# Nanobody changes at the surface of Vibrio GTP cyclohydrolase

Target, GTP cyclohydrolase from Vibrio: MFIVSITYTSEMSKIDKYLEEHISYLDKYYEKGSFIASGRKVPRTGGVILATAGNRGDLEQILDEDPFKVHHLADYEIIEFIPTKSAPELASLVQSNG

Starting nanobody, numbered sequentially along the chain: QVQLQESGGGLVQPGGSLRLSCAASGRPLSGISVGWFRQAPGKGREFVASILALGGITDYTDSVKGRFTISRDNAKNTMYLQMNNLKPEDTATYYCARVFDWGPYREAKGASHWGQGTQVTVSS

Backbone model:
Amino acid sequence: MFIVSITYTSEMSKIDKYLEEHISYLDKYYEKGSFIASGRKVPRTGGVILATAGNRGDLEQILDEDPFKVHHLADYEIIEFIPTKSAPELASLVQSNG
Amino acid sequence: QVQLQESGGGLVQPGGSLRLSCAASGRPLSGISVGWFRQAPGKGREFVASILALGGITDYTDSVKGRFTISRDNAKNTMYLQMNNLKPEDTATYYCARVFDWGPYREAKGASHWGQGTQVTVSS
Repeated sequence: MFIVSITYTSEMSKIDKYLEEHISYLDKYYEKGSFIASGRKVPRTGGVILATAGNRGDLEQILDEDPFKVHHLADYEIIEFIPTKSAPELASLVQSNG
Repeated sequence: QVQLQESGGGLVQPGGSLRLSCAASGRPLSGISVGWFRQAPGKGREFVASILALGGITDYTDSVKGRFTISRDNAKNTMYLQMNNLKPEDTATYYCARVFDWGPYREAKGASHWGQGTQVTVSS
């Protein structure tokens, strides 16, 4: 399981220009089951994605499609973790890592 | 590819109530964040209220807080705006839209997939 921290490195006017494309990108990978949850940071300095992938390399290929990454608008930090416990309503998501 | 369509607008006296509907098609409303914007003649579209996909978190512009309630019914794939204690300054065309989860969803530039609008007129 992965946490992706995205930090904007460009002006907000450029970020806003690609928002719709970014949201469409998120939709694609929600539909595929790779993305579990996401949201913007508070304050609005970037966003966070909770993701599954076969390995870090597979996730990096998924992230390379993000319009924010394609246009060099943000830095990406990836944290991999092994889910050892979850709330009951999330148990099926961590079990699908097999 | 969500498609949104507003209904329920009309003419109402000050202090009256209306319920606007925003029917979604093409995908489940429960998977997207949506909101209401309004446009008075000669002005830009301004934020009224939003409801996020996750958790049902709501937000309101200050001028409608306590008078308007946003909600959704996932079974009917429809978002609602209950408008109570309506005032002449609430007169506008009301639009529903998908709001960008990562963007300034209190601003029209942070929204997309606009409906065609429904007119609300509050006349004394």

All structures and outcomes here were predicted by computation, and none was measured in the laboratory.

## The middle of CDR3 and Arg27 in CDR1

The first mutant changed nanobody Arg27 to His and Gly103 to Tyr, and was predicted to bind far more weakly than the starting design, the initial reference. Arg27 had formed a salt bridge with target Asp27, and the Gly103 backbone a hydrogen bond with target Arg40. No reliable pose emerged, and either the lost charge or the added bulk could have been responsible.

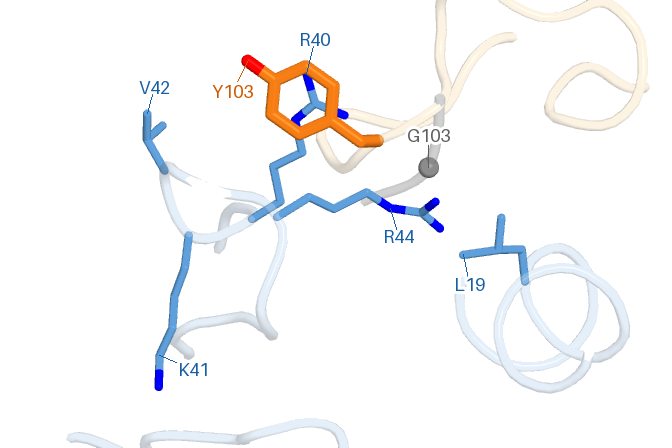
Gly103 to Tyr, laid onto the reference pose near target Leu19, Arg40 and Arg44, with the old residue gray, the new one orange and the target blue. Here and below, any dashes link polar atoms that lie close in one sampled model; the description keeps to bonds found in a majority of the models.

Pro104 to Val with Tyr105 to Arg came out far behind in the prediction, without a dependable pose. Pro104 had only grazed the target, but may have shaped CDR3. Tyr105 had rested against target Arg40, where another positive charge could be repelled.

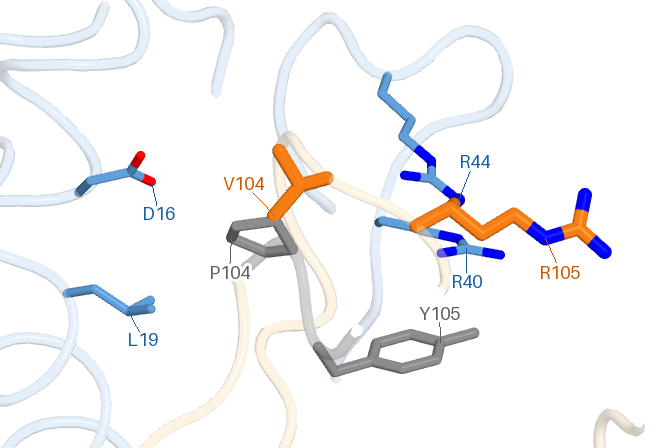
Pro104 to Val and Tyr105 to Arg, with target Asp16, Leu19, Arg40 and Arg44.

Changing Trp102 to Phe alone gave much weaker predicted binding and no settled pose. The tryptophan had nestled among target Ile6, His22, Ile23, Leu26, Ile49 and the glycine-rich strands, while its backbone hydrogen-bonded to target Arg44. Phenylalanine is also aromatic, but its single ring probably could not fill this largely hydrophobic pocket.

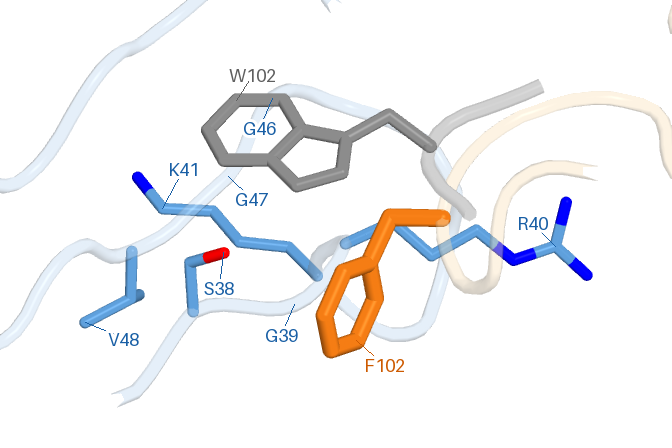
Trp102 to Phe, laid onto the reference pose beside target Gly39, Arg40, Gly46 and Gly47.

Gly103 to His, also alone, fell far behind in the prediction and could not be placed reliably. The glycine had brought its backbone within hydrogen-bonding distance of target Arg40. A ring probably crowded that approach, which could also explain the result with tyrosine here.

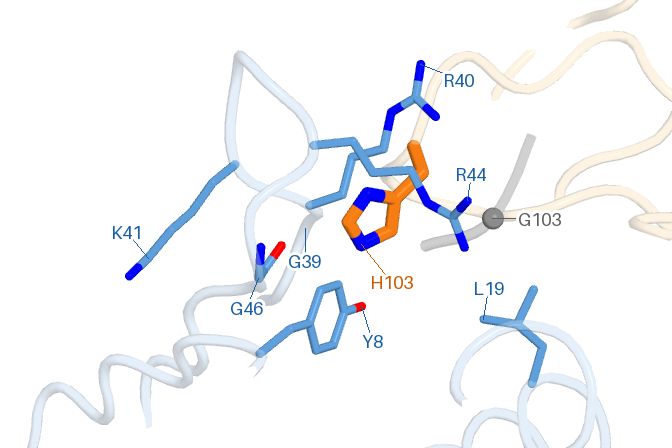
Gly103 to His, laid onto the reference pose near target Tyr8, Leu19, Arg40 and Arg44.

With Trp102 to Val and Pro104 to Met, predicted binding was again far weaker and the pose uncertain. Valine would leave even more of the tryptophan's pocket empty than phenylalanine, so any effect of replacing the lightly touching proline could not be separated.

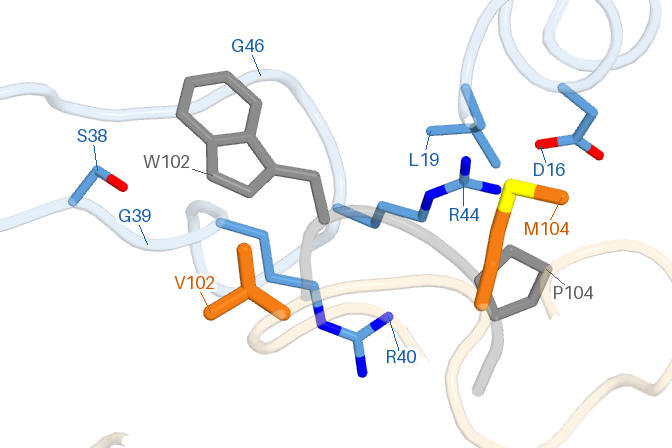
Trp102 to Val and Pro104 to Met, laid onto the reference pose near target Leu19, Gly39, Arg40 and Arg44.

## Along the flanks of CDR3

Phe100 to Leu with Tyr105 to Pro came out ahead in the prediction and became the reference. Phe100 had lain against Leu19, Glu20 and Ile23 on a target helix, and leucine kept the two hydrophobic partners. Proline took over the tyrosine's contact with target Arg40. The backbone hydrogen bond to that arginine moved from Gly103 to Asp101, and Trp102 stopped packing against it. A better fit on the helix or a stiffer loop might explain the gain, but neither change was tested alone.

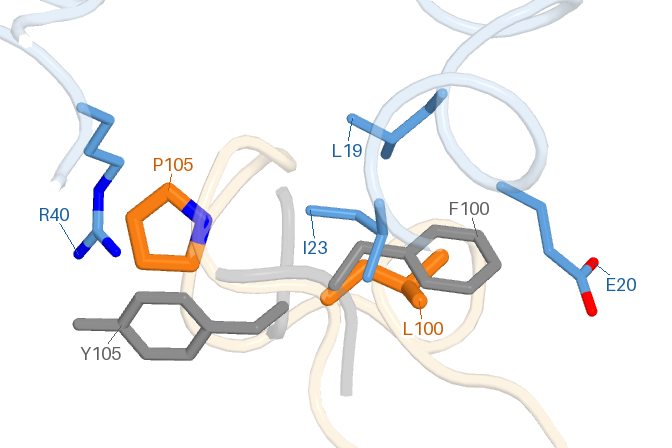
Phe100 to Leu and Tyr105 to Pro, with target Leu19, Glu20, Ile23 and Arg40.

The mutant carrying Pro105 to Val and Ser112 to His was predicted to bind more weakly. Where serine had only brushed target Glu20, histidine packed against it and formed a hydrogen bond. Valine, however, largely lost the proline's contact with target Arg40 and may have loosened the loop. A new hydrogen bond did not guarantee a better design.

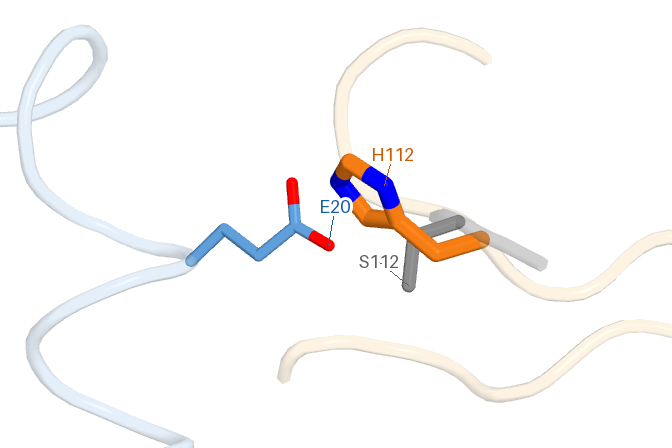
Ser112 to His beside target Glu20.

Arg98 to Pro with Trp102 to Leu landed far behind in the prediction, with no trustworthy pose. Proline could not maintain the salt bridge from Arg98 to target Asp27, and leucine was another smaller substitute in the tryptophan's pocket. Either loss might have been enough.

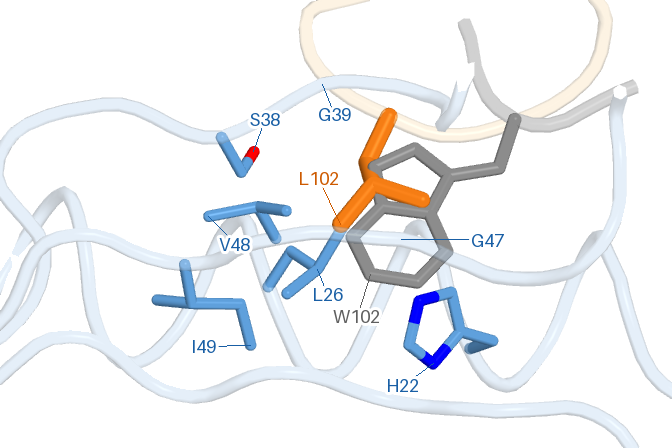
Trp102 to Leu among target His22, Leu26, Gly39, Gly47 and Ile49.

Asp101 to Gly with His113 to Lys came out about level in the prediction and was not kept. Glycine preserved the hydrogen bond to target Arg40, which needed only the backbone. Lysine turned a glancing contact with target Glu20 into a salt bridge. Elsewhere, Arg27 packed against target Asp27 and paired with target Glu31, while Trp102 reached target Ser38. The contacts did not explain why these additions brought no net gain.

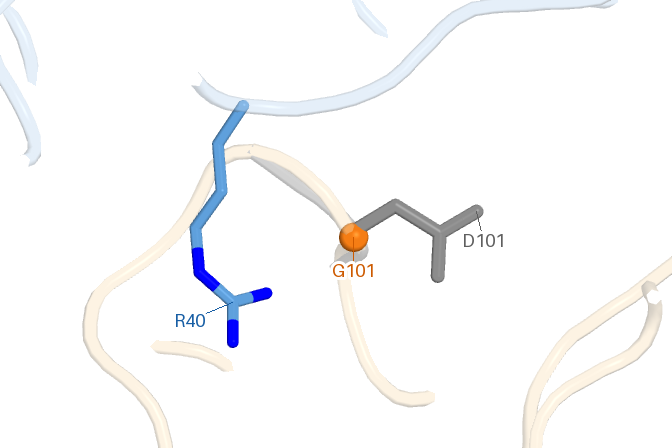
Asp101 to Gly beside target Arg40.

## Loop positions at the edge of the interface

Changing nanobody Gly31 to Thr in CDR1 gave tighter predicted binding, and this mutant became the reference. Neither residue made steady contact with the target, but nanobody Arg27 gained a salt bridge to target Glu31. Threonine may have steadied CDR1 by restricting its backbone. The same bridge had appeared in the previous mutant without a net gain, so it was probably not the whole explanation.

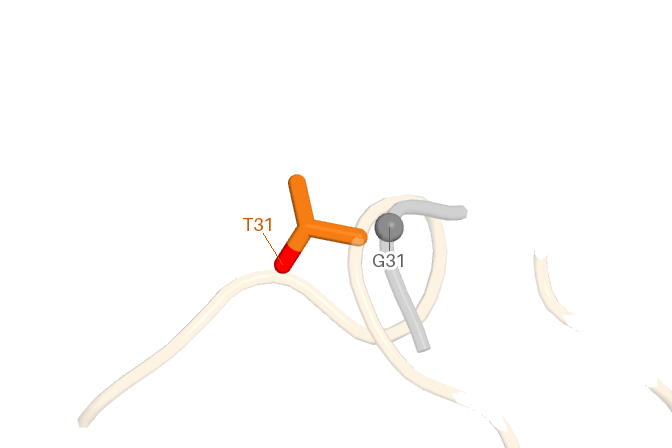
Nanobody Gly31 to Thr, with no target residue close enough to draw.

Ala108 to Pro with Gly110 to Ala moved ahead in the prediction, and both changes were carried forward. Position 108 still had no steady target contact, Ala110 gained only a light touch on target Leu19, and Pro105 no longer packed against target Arg40. These contacts hardly accounted for the result. Both changes limit backbone freedom, so CDR3 may have held its binding shape more readily.

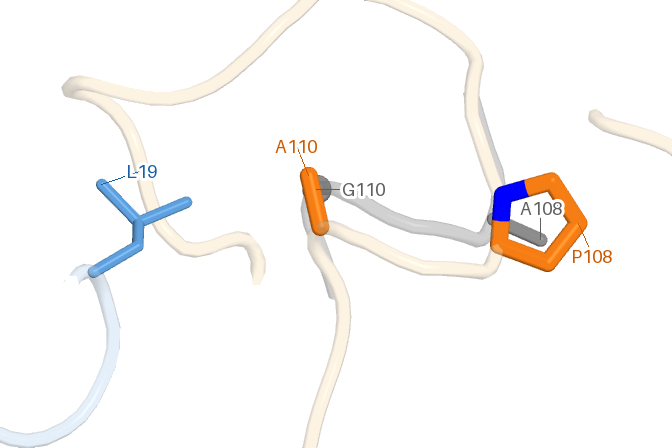
Gly110 to Ala and Ala108 to Pro, with target Leu19.

## Around the target's charged residues

Nanobody Arg27 to Asp with Ser112 to Tyr was predicted to bind far more weakly and had no reliable pose. The arginine had bridged target Asp27 and Glu31, so aspartate would replace attraction with repulsion. A bulky tyrosine in place of the serine near target Glu20 may have added to the cost.

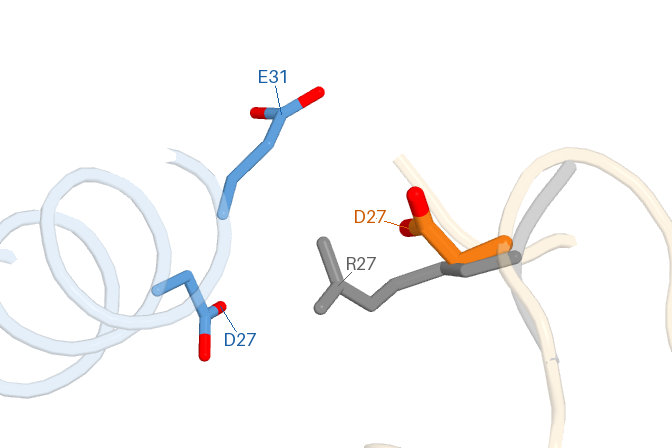
Nanobody Arg27 to Asp, with target Asp27 and Glu31.

The prediction put Asp101 to Tyr with Ser112 to His far behind, and the pose was uncertain. His112 had been accommodated in an earlier mutant, which made tyrosine the likelier cause. Its ring may have crowded the place where the Asp101 backbone bonded to target Arg40.

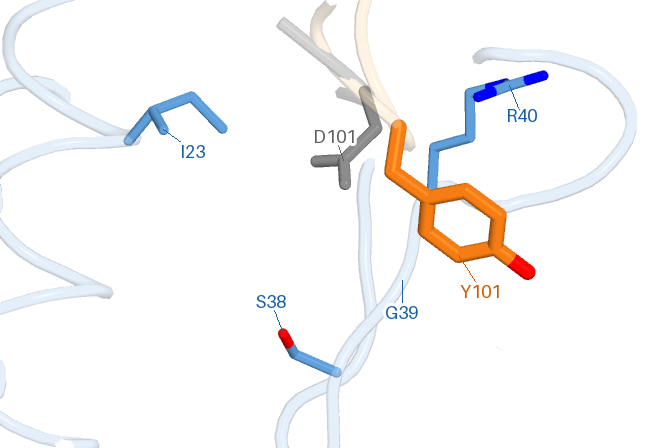
Asp101 to Tyr, laid onto the reference pose near target Ile23, Ser38, Gly39 and Arg40.

Ser112 to Asp on its own weakened predicted binding greatly. The serine had scarcely met target Glu20, but aspartate placed a like charge close to it, and Arg27 lost its bridge to target Glu31. Repulsion probably made this minor contact position costly.

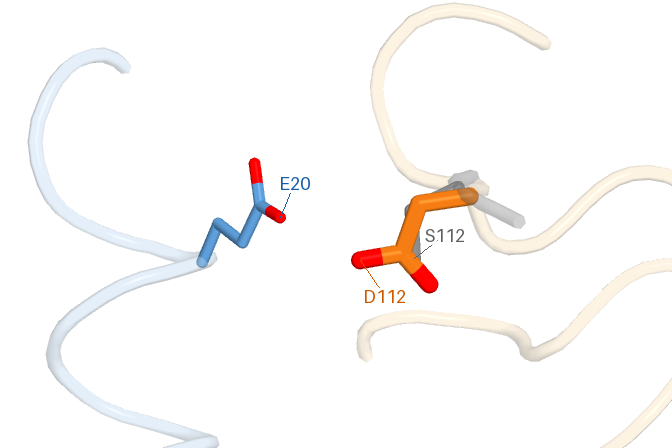
Ser112 to Asp beside target Glu20.

Arg98 to His with Gly103 to Arg finished far behind in the prediction, lacking a dependable pose. Histidine, shorter and mostly neutral, was a poor stand-in for the salt bridge to target Asp27. At position 103, where glycine lightly touched target Leu19, Arg40 and Arg44, arginine would add both bulk and like charge.

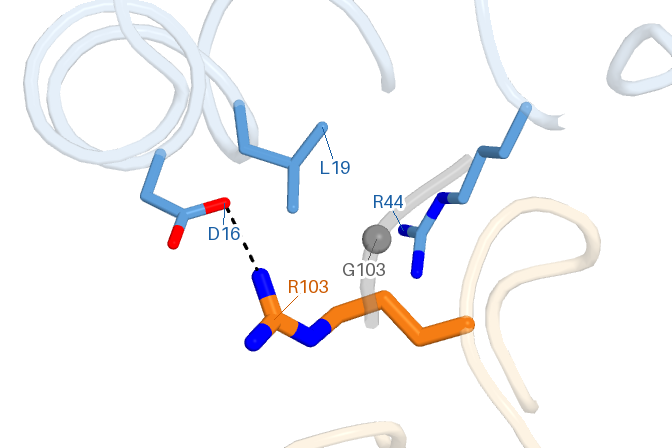
Gly103 to Arg near target Asp16, Leu19 and Arg44.

Arg98 to Glu alone was predicted to bind much more weakly. The salt bridge to target Asp27 disappeared, leaving glutamate only skimming target Ile23. Arg27 also lost target Glu31, and new packing of Pro104 against target Arg44 did not compensate. This suggested that the acidic helix needed a positive partner at position 98.

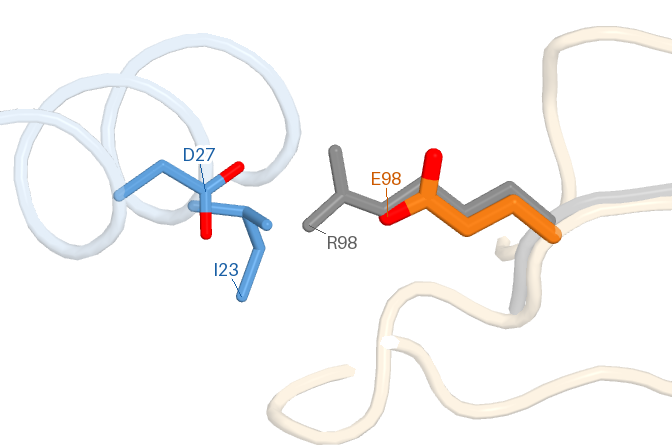
Arg98 to Glu, with target Ile23 and Asp27.

Leu100 to Phe with Asp101 to Pro came out far behind in the prediction and could not be placed reliably. In this reference, Leu100 covered target Leu19, Glu20 and Ile23, as phenylalanine had at the start. Proline was therefore the stronger suspect, since it could distort the backbone that bonded to target Arg40, directly beside Trp102.

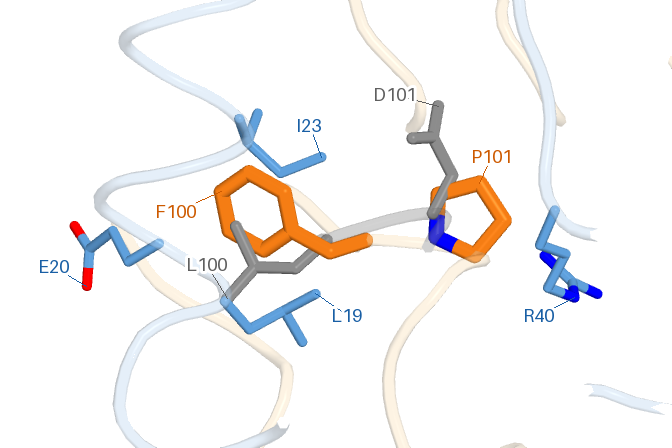
Leu100 to Phe and Asp101 to Pro, laid onto the reference pose near target Leu19, Glu20, Ile23 and Arg40.

## What the target wants from a binder

The best design combined Gly31 to Thr, Phe100 to Leu, Tyr105 to Pro, Ala108 to Pro and Gly110 to Ala. It was predicted to bind far more tightly than the starting nanobody, with a confidently modelled interface.

Its sequence: QVQLQESGGGLVQPGGSLRLSCAASGRPLSTISVGWFRQAPGKGREFVASILALGGITDYTDSVKGRFTISRDNAKNTMYLQMNNLKPEDTATYYCARVLDWGPPREPKAASHWGQGTQVTVSS

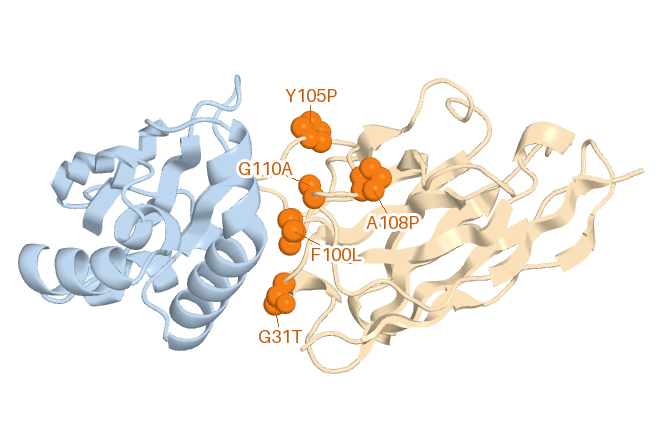
The final complex, with the target pale blue, the nanobody pale orange and the changed side chains as orange spheres.

The predictions favored tryptophan at position 102, filling the pocket lined by target Ile6, His22, Ile23, Leu26, Gly39, Gly47, Ile49 and Phe68. Beside it, hydrophobic Leu100 covered target Leu19 and Ile23, while the backbones of Asp101 and Trp102 bonded to target Arg40 and Arg44. Positive side chains met the acidic residues: Arg27 and Arg98 paired with target Asp27, Arg27 also with target Glu31, and Lys109, which was never varied, with target Asp16.

Around that core, the predictions favored glycine at 103 and changes likely to stiffen the loops, including Thr31 and the jointly introduced Pro108 and Ala110. They disfavored smaller side chains at 102, bulky ones at 103 and negative charge at 98 or 112. On the weaker evidence of paired changes, they also argued against replacing Arg27 or putting tyrosine or proline at 101.